# Reading the interface of a minibinder for a DinB family protein

The target is a DinB family protein from Alphaproteobacteria: MPNPAYCQAMARYNLWQNDNLITAANTLSEAERHKDRGAFFGSIQRTFSHLAWGDTIWFSRFADIQPPDLAIADSAQYLPEWEAYCLRRKDLDRQILAWAKEVPEAWFNGDLSWYSGAIERDVTKPKFLLVMQFFNHQTHHRGQIHAMLTAAGARPGDTDIPFMPESYAVL

The starting binder has 78 residues: MTLEEFREAQEAILDEVMAEAAAKGFDFSGRRDGMLEFLAFEVEWEYMDSYRSNGGLSEEEILARLRRFTRKLIKANQ

Modelled complex:
Amino acid sequence: MPNPAYCQAMARYNLWQNDNLITAANTLSEAERHKDRGAFFGSIQRTFSHLAWGDTIWFSRFADIQPPDLAIADSAQYLPEWEAYCLRRKDLDRQILAWAKEVPEAWFNGDLSWYSGAIERDVTKPKFLLVMQFFNHQTHHRGQIHAMLTAAGARPGDTDIPFMPESYAVL
Amino acid sequence: MTLEEFREAQEAILDEVMAEAAAKGFDFSGRRDGMLEFLAFEVEWEYMDSYRSNGGLSEEEILARLRRFTRKLIKANQ
């Protein structure tokens, strides 16, 4: 079952992995980051944007932060410029880690309710499942981005959690 | 409605909406598999949960919402 320790480990892993992907994406031109590669959102940039949008909306449901101003269908337009994405990604990862360090164990007991734009009604689900989905969603889209980066000639770093550098593991 | 029946309807709706977009000059054929993956990963569970819930949505209501969402999704990504 997810708990504060799980969230801390996954938040550190996300910060490490997002740094790896940004480093790899920085080796590409702007044109290459925006090239339509057949992914759902088309490009590397738009897939990054959707991921940051998803993290923002779900984190706003867990913590007292502002949700994004866009619906899920428009999520690829959340951060259309590379430097803005990088700044937002880093800030968001730090916020998620801070939340993971402060969230009480008792918070994981019970349900969360939210409005789903996709089905146009309120939904209620166990918090632990939503936390698992939050981190699964991130890993899923990072996998898509990793594949696109590799196909474009970039070289993303290592992905295996047991090999996370000490500098991230102690954050 | 079974998950298999829902997925068949989802594919049919996506193909219909993509054909509408193509008639307007927007070709999404190269992104079909990615769009199906997105729908399955991001939103399918919400539709099926809403269908299966006590007091939940009917099959007709679910498919109408899926069609509206799919149109919004295609339009937003033109």

The site on the target includes a loop carrying Phe40 and Phe41, with Arg46, Ile72 and Ala73 nearby; the helical histidines His50, His137, His140 and His141; and a strand-and-loop stretch from Trp114 to Lys125. The binder approaches mainly with its second and third helices.

Every structure and binding effect here, however plausible, is computed rather than measured. Each trial edits the template, the best design so far. Edits always refer to the binder.

## Trial 1: E8Q

Q: Glu8, in the binder's first helix, has no lasting contact with the target. Is E8Q predicted to be favourable or unfavourable for binding?

A: Neither; it looks neutral. Gln8 makes no lasting contact either, so the charge here probably matters little. The template stays.

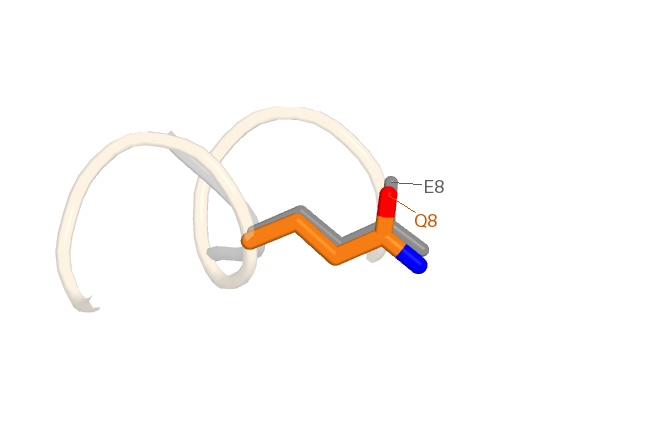
E8Q, with no target residue near enough to draw; close-ups show the old side chain in gray, the new in orange and target residues in blue. These views use one predicted model apiece and draw its polar contacts as dashes; the discussion ignores those that don't recur across predictions.

## Trial 2: F69M

Q: Phe69, in the third helix, rests against the target's Ile72 and Ala118. Would F69M make the modelled binding worse or better?

A: Neither. Met69 reaches the same residues, suggesting that a flexible hydrophobic chain can stand in for the ring. The template keeps Phe69.

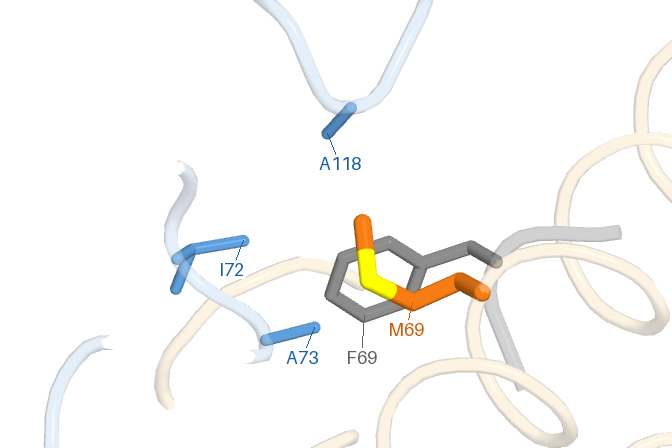
F69M beside target Ile72, Ala73 and Ala118.

## Trial 3: F26H, M35A, E37H

Q: The binder's loop residue Phe26 has no steady partner. In the second helix, Met35 lies against target Phe40, and Glu37 hydrogen-bonds to target Gln144. Do F26H, M35A and E37H reduce predicted affinity?

A: No, it seems to increase, and this becomes the template. His26 remains unengaged, Ala35 still meets Phe40, and His37 both leans on and hydrogen-bonds to target His140. That pairing may help, but the edits cannot be credited separately.

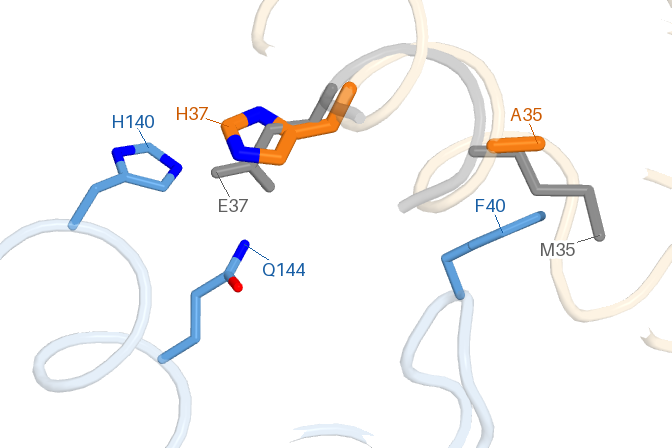
E37H and M35A with target Phe40, His140 and Gln144.

## Trial 4: A35D

Q: The binder's Ala35 sits against target Phe40. Is the binder expected to be worse than the template after A35D?

A: Yes, far worse, and the edit is dropped. No reliable bound arrangement emerges. Methionine and alanine both offer Phe40 a nonpolar surface, whereas aspartate would probably have to shed water and bury its charge against the ring.

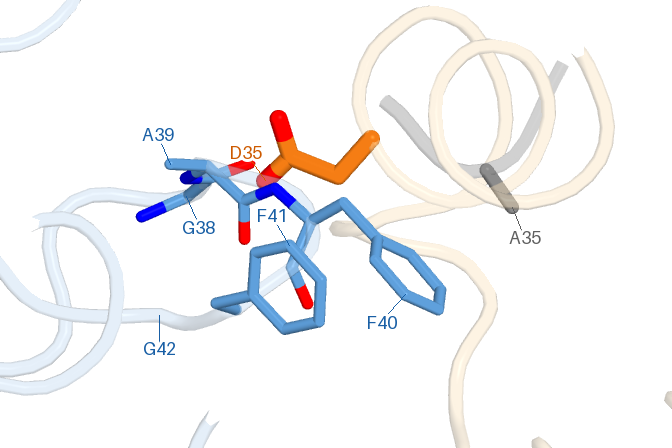
A35D, overlaid on the template's pose, with target Gly38, Ala39, Phe40, Phe41 and Gly42.

## Trial 5: A35H, L57M, L73K

Q: Ala35 touches target Phe40, the binder's loop residue Leu57 touches target Ile119 and Arg121, and third-helix Leu73 touches target Phe40 and Ala73. Are A35H, L57M and L73K favourable or unfavourable in the prediction?

A: Strongly unfavourable, so the template stands. The binder's placement becomes uncertain. Putting polar side chains at both 35 and 73 plausibly spoils the hydrophobic surroundings of Phe40, though no edit is isolated.

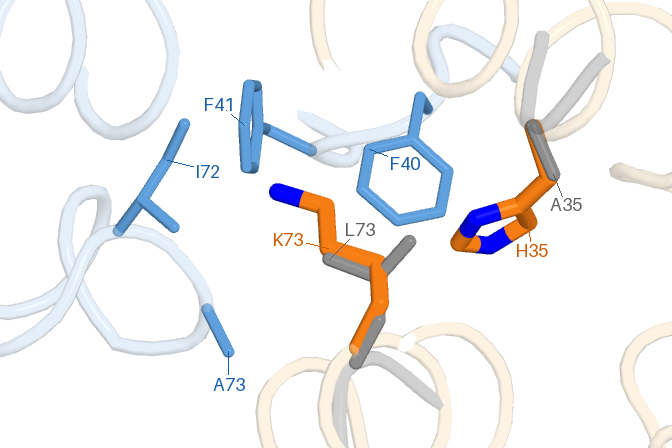
L73K and A35H, overlaid on the template's pose, with target Phe40, Phe41, Ile72 and Ala73.

## Trial 6: R31K, Y47G

Q: The binder's loop residue Arg31 forms a salt bridge with target Asp36 and a hydrogen bond to Phe40's backbone. Second-helix Tyr47 covers target Ile119 and hydrogen-bonds to Ala118's backbone. Would R31K with Y47G worsen or improve computed binding?

A: Worsen it greatly; neither is kept. Lys31 retains the salt bridge but loses the backbone bond. Gly47 only grazes Ile119, which also loses the binder's Ser50, Leu57 and Arg65. Removing the ring may undo that whole patch, and glycine tends to destabilize helices, but either edit could contribute.

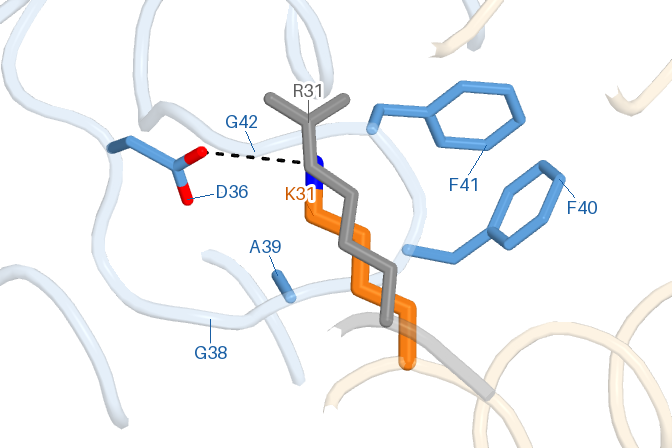
R31K with target Asp36, Gly38, Ala39, Phe40, Phe41 and Gly42.

## Trial 7: E42Q, L57F

Q: Glu42, in the second helix, hydrogen-bonds to target His50, His137 and His141, while Leu57 lies against target Ile119 and Arg121. Do E42Q and L57F lower the expected affinity?

A: Yes, it seems to fall, and the template stays. Gln42 loses His50, and Phe57 keeps only Arg121. An amide may suit the histidine cluster less well than a carboxylate, which accepts hydrogen bonds at both oxygens. Reduced coverage of Ile119 could also be responsible.

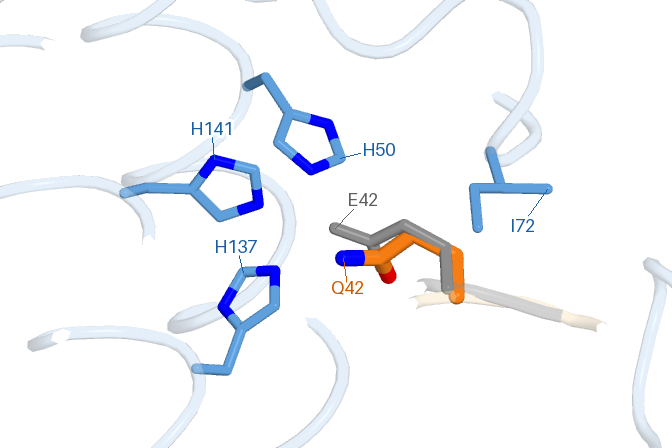
E42Q with target His50, Ile72, His137 and His141.

## Trial 8: L57Q, I62R, R68K

Q: Leu57 contacts target Ile119 and Arg121. In the third helix, Ile62 just brushes Ile119, and Arg68 forms a salt bridge with target Glu120. After L57Q, I62R and R68K, is predicted binding poorer than the template's?

A: Yes, much poorer, and all are discarded. Lys68 preserves the salt bridge, but Gln57 keeps only Arg121 and Arg62 finds no steady partner. Replacing hydrophobic residues with polar ones near Ile119 is a possible cause.

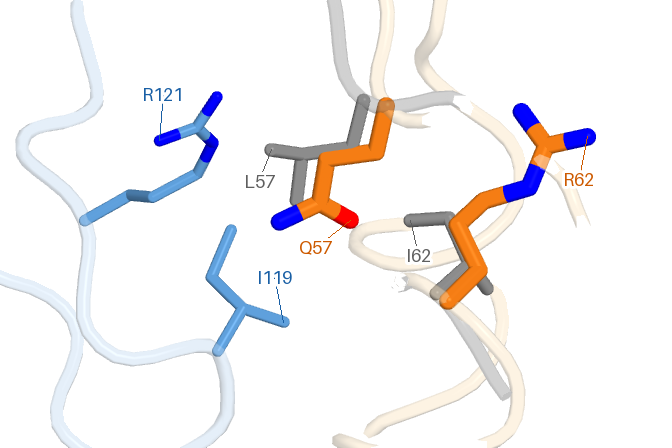
L57Q and I62R with target Ile119 and Arg121.

## Trial 9: W45F

Q: Trp45, in the second helix, leans on target Trp114 and Lys125. Does the prediction count W45F as favourable or unfavourable?

A: Neither; it appears neutral, and Trp45 stays. Phe45 holds no steady contact, and the binder's Ser50 and Leu57 slip off target Ile119. The contacts do not explain why these losses cost so little.

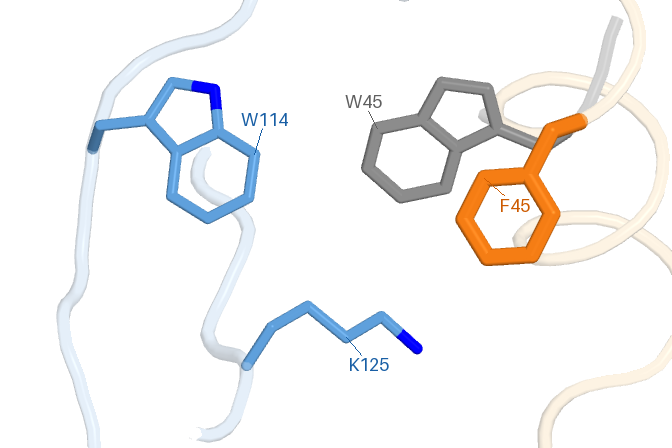
W45F with target Trp114 and Lys125.

## Trial 10: A35F, V43A, K72S

Q: Ala35 meets target Phe40, second-helix Val43 meets target Ala118, and third-helix Lys72 skims target Ala73 and Glu120. Would A35F, V43A and K72S make modelled binding worse or better?

A: Far worse, with no dependable docked structure, so the template is unchanged. A rigid ring at 35 may crowd Phe40 where flexible methionine or small alanine fits, but the other edits may share the blame.

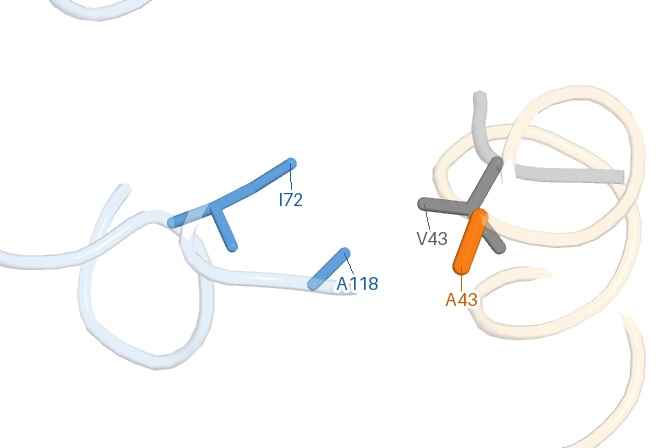
V43A with target Ile72 and Ala118.

## Trial 11: E42L, K72W

Q: Glu42 bonds to the target's histidine cluster, and Lys72 lightly touches target Ala73 and Glu120. Do E42L and K72W reduce computed affinity?

A: Yes, it seems to drop sharply, and both are rejected. Trp72 gains contact with target Ala71 and Ala73, but Leu42 merely grazes the histidines and target Ile72. Leucine cannot hydrogen-bond through its side chain, which probably leaves the cluster unsatisfied. As in trial 7, a second edit clouds the attribution.

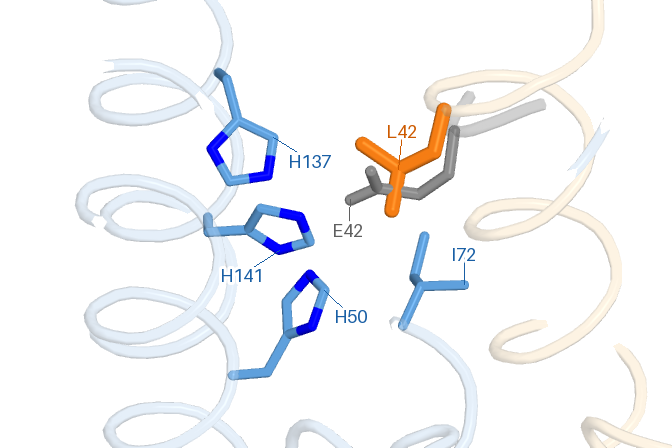
E42L with target His50, Ile72, His137 and His141.

## Trial 12: G34Y, F41S, N77Y

Q: In the binder's second helix, Gly34 grazes target Phe40, and Phe41 rests on target His137 and His140. Third-helix Asn77 touches the target's Phe40 and Phe41 and hydrogen-bonds to its Arg46 and Ala73 backbone. Do G34Y, F41S and N77Y give a worse predicted binder than the template?

A: Yes, far worse, and none is retained. The complex cannot be modelled with confidence. The tyrosines may crowd the Phe40 loop while serine uncovers the histidines, but these effects cannot be separated.

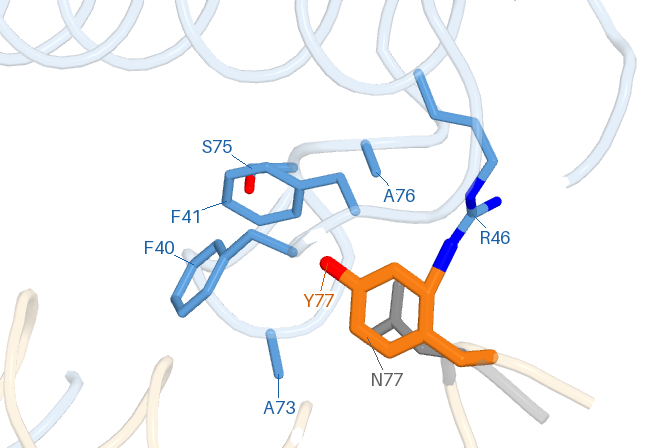
N77Y with target Phe40, Phe41, Arg46, Ala73, Ser75 and Ala76.

## Trial 13: G34A

Q: The binder's Gly34 makes only glancing contact with target Phe40. Is G34A expected to be favourable or unfavourable for binding?

A: Favourable, and it enters the template. Ala34 settles against Phe40, and the binder's Tyr47 gains side-chain contact with target Ala118. The added methyl group probably fills a small gap, and alanine also favours a helix more than glycine does.

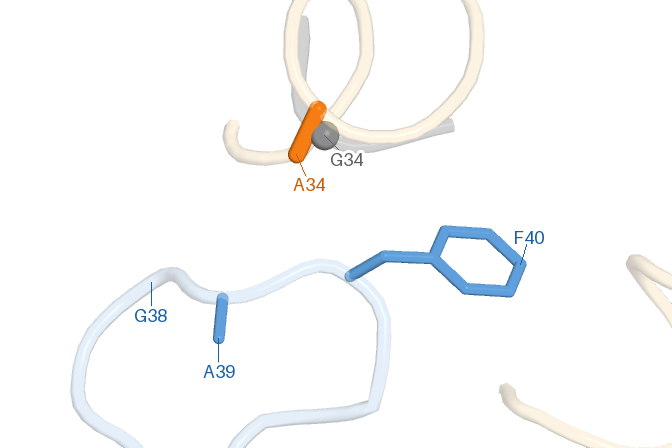
G34A with target Gly38, Ala39 and Phe40.

## Trial 14: F41S, F69L, N77D

Q: The binder's Phe41 covers target His137 and His140, Phe69 covers target Ile72 and Ala118, and Asn77 bonds to target Arg46 and Ala73 beside the Phe40 loop. Would F41S, F69L and N77D weaken or strengthen predicted binding?

A: Weaken it greatly, so the template holds. Each new side chain makes only faint contact. The binder's His37 and Glu42 also lose hydrogen bonds to target His140 and His50, respectively. The ring at 41 may support those neighbouring bonds, although F41S is never tested alone.

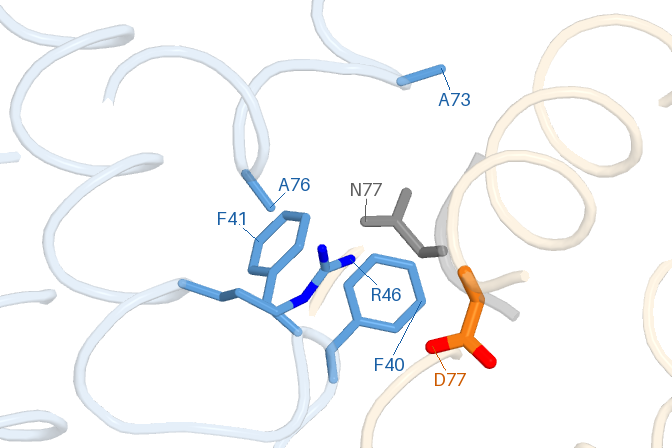
N77D with target Phe40, Phe41, Arg46, Ala73 and Ala76.

## Trial 15: V43L, N77L

Q: Val43 sits against target Ala118. Asn77 touches the target's Phe40 and Phe41 while bonding to its Arg46 and Ala73. Do V43L and N77L lower modelled affinity?

A: Yes, it seems to fall steeply, and neither is adopted. Leu43 hardly reaches Ala118, and Leu77 keeps only Phe40. Losing the amide's hydrogen bonds is a likely cost, though leucine may also fit poorly at 43.

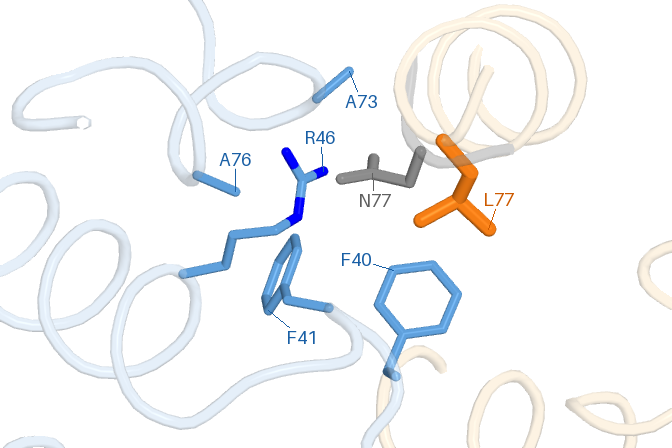
N77L with target Phe40, Phe41, Arg46, Ala73 and Ala76.

## Trial 16: S50A

Q: Ser50, in the second helix, lies against target Ile119. After S50A, is the binder predicted to be worse than the template?

A: No, it is about the same, and Ser50 stays. Ala50 preserves the contact, suggesting that the hydroxyl adds little.

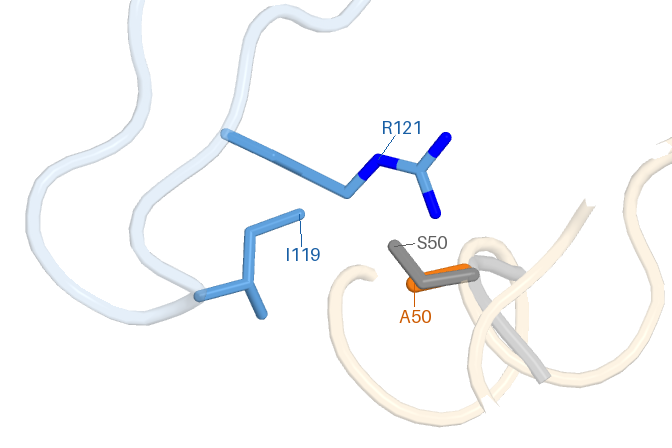
S50A with target Ile119 and Arg121.

## Trial 17: N77E

Q: Beside the target's Phe40 and Phe41, Asn77 hydrogen-bonds to target Arg46 and the Ala73 backbone. Is N77E favourable or unfavourable for computed binding?

A: Unfavourable, so Asn77 remains. Glu77 still touches both rings and forms a salt bridge with Arg46, but the backbone bond disappears. Asparagine can both donate and accept hydrogen bonds, and a salt bridge apparently cannot replace that. This fits the tyrosine, aspartate and leucine variants too, as each lacks the amide.

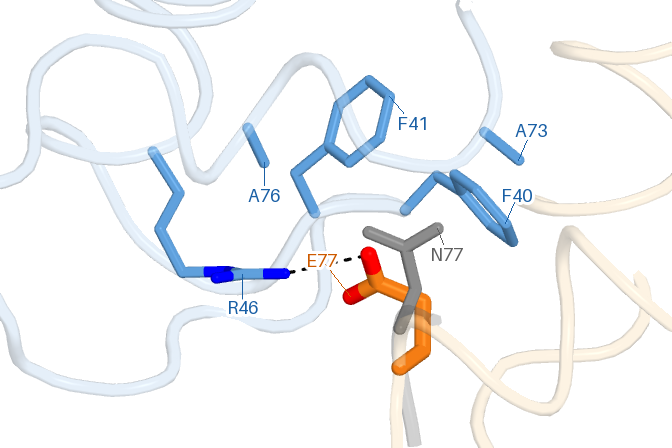
N77E with target Phe40, Phe41, Arg46, Ala73 and Ala76.

## Trial 18: Y47F, I62V

Q: Tyr47 lies over target Ala118 and Ile119 and hydrogen-bonds to the Ala118 backbone, while Ile62 brushes Ile119. Would Y47F with I62V make expected binding worse or better?

A: Better, and this becomes the template. Phe47 covers both residues without the hydrogen bond, Val62 has no steady contact, and the binder's Lys72 gains a salt bridge with target Glu120. Set beside trial 6, this suggests that the ring matters more than its hydroxyl. The contacts do not settle which edit brings the gain.

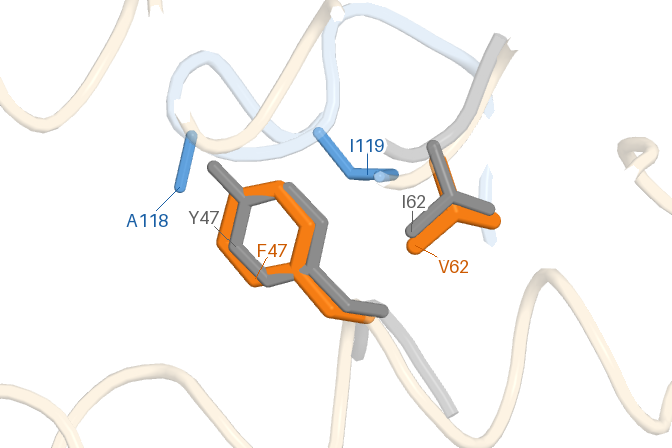
Y47F and I62V with target Ala118 and Ile119.

## The resulting design

The best design overall carries F26H, G34A, M35A, E37H, Y47F and I62V. It has a confidently modelled interface and is predicted to bind far better than the starting binder.

Its sequence is: MTLEEFREAQEAILDEVMAEAAAKGHDFSGRRDAALHFLAFEVEWEFMDSYRSNGGLSEEEVLARLRRFTRKLIKANQ

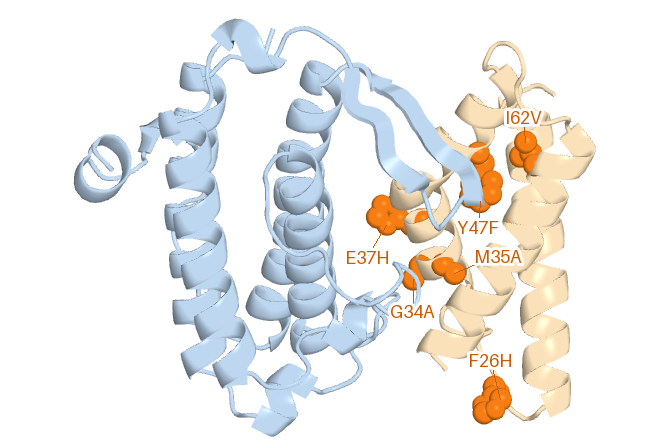
The final complex, with the target in pale blue, the binder in pale orange and side chains that differ from the start as orange spheres.

## What this target wants from a binder

Around target Phe40, the predictions favour a close nonpolar fit from the binder's Ala34, Ala35, Phe38 and Leu73, bordered by hydrogen bonds from Arg31 and Asn77. Single edits give the firmest evidence: alanine is preferred to glycine at 34, while aspartate at 35 and glutamate at 77 should be avoided. Rings at 34, 35 or 77 also fare badly, though only in combined edits.

At the target's histidines, the favoured designs offer a carboxylate at binder position 42, an aromatic ring at 41 and histidine at 37. Around target Ala118 and Ile119, they keep a ring at 47, leucine at 57 and phenylalanine or methionine at 69, with Arg68 and Lys72 pairing with target Glu120. These preferences rest mostly on grouped edits and are less certain.

Binder positions 8, 45 and 50 tolerate the conservative changes tried. Elsewhere, the predictions generally favour keeping hydrophobic patches covered and existing polar partners satisfied, since a new contact does not necessarily repay the loss of an old one.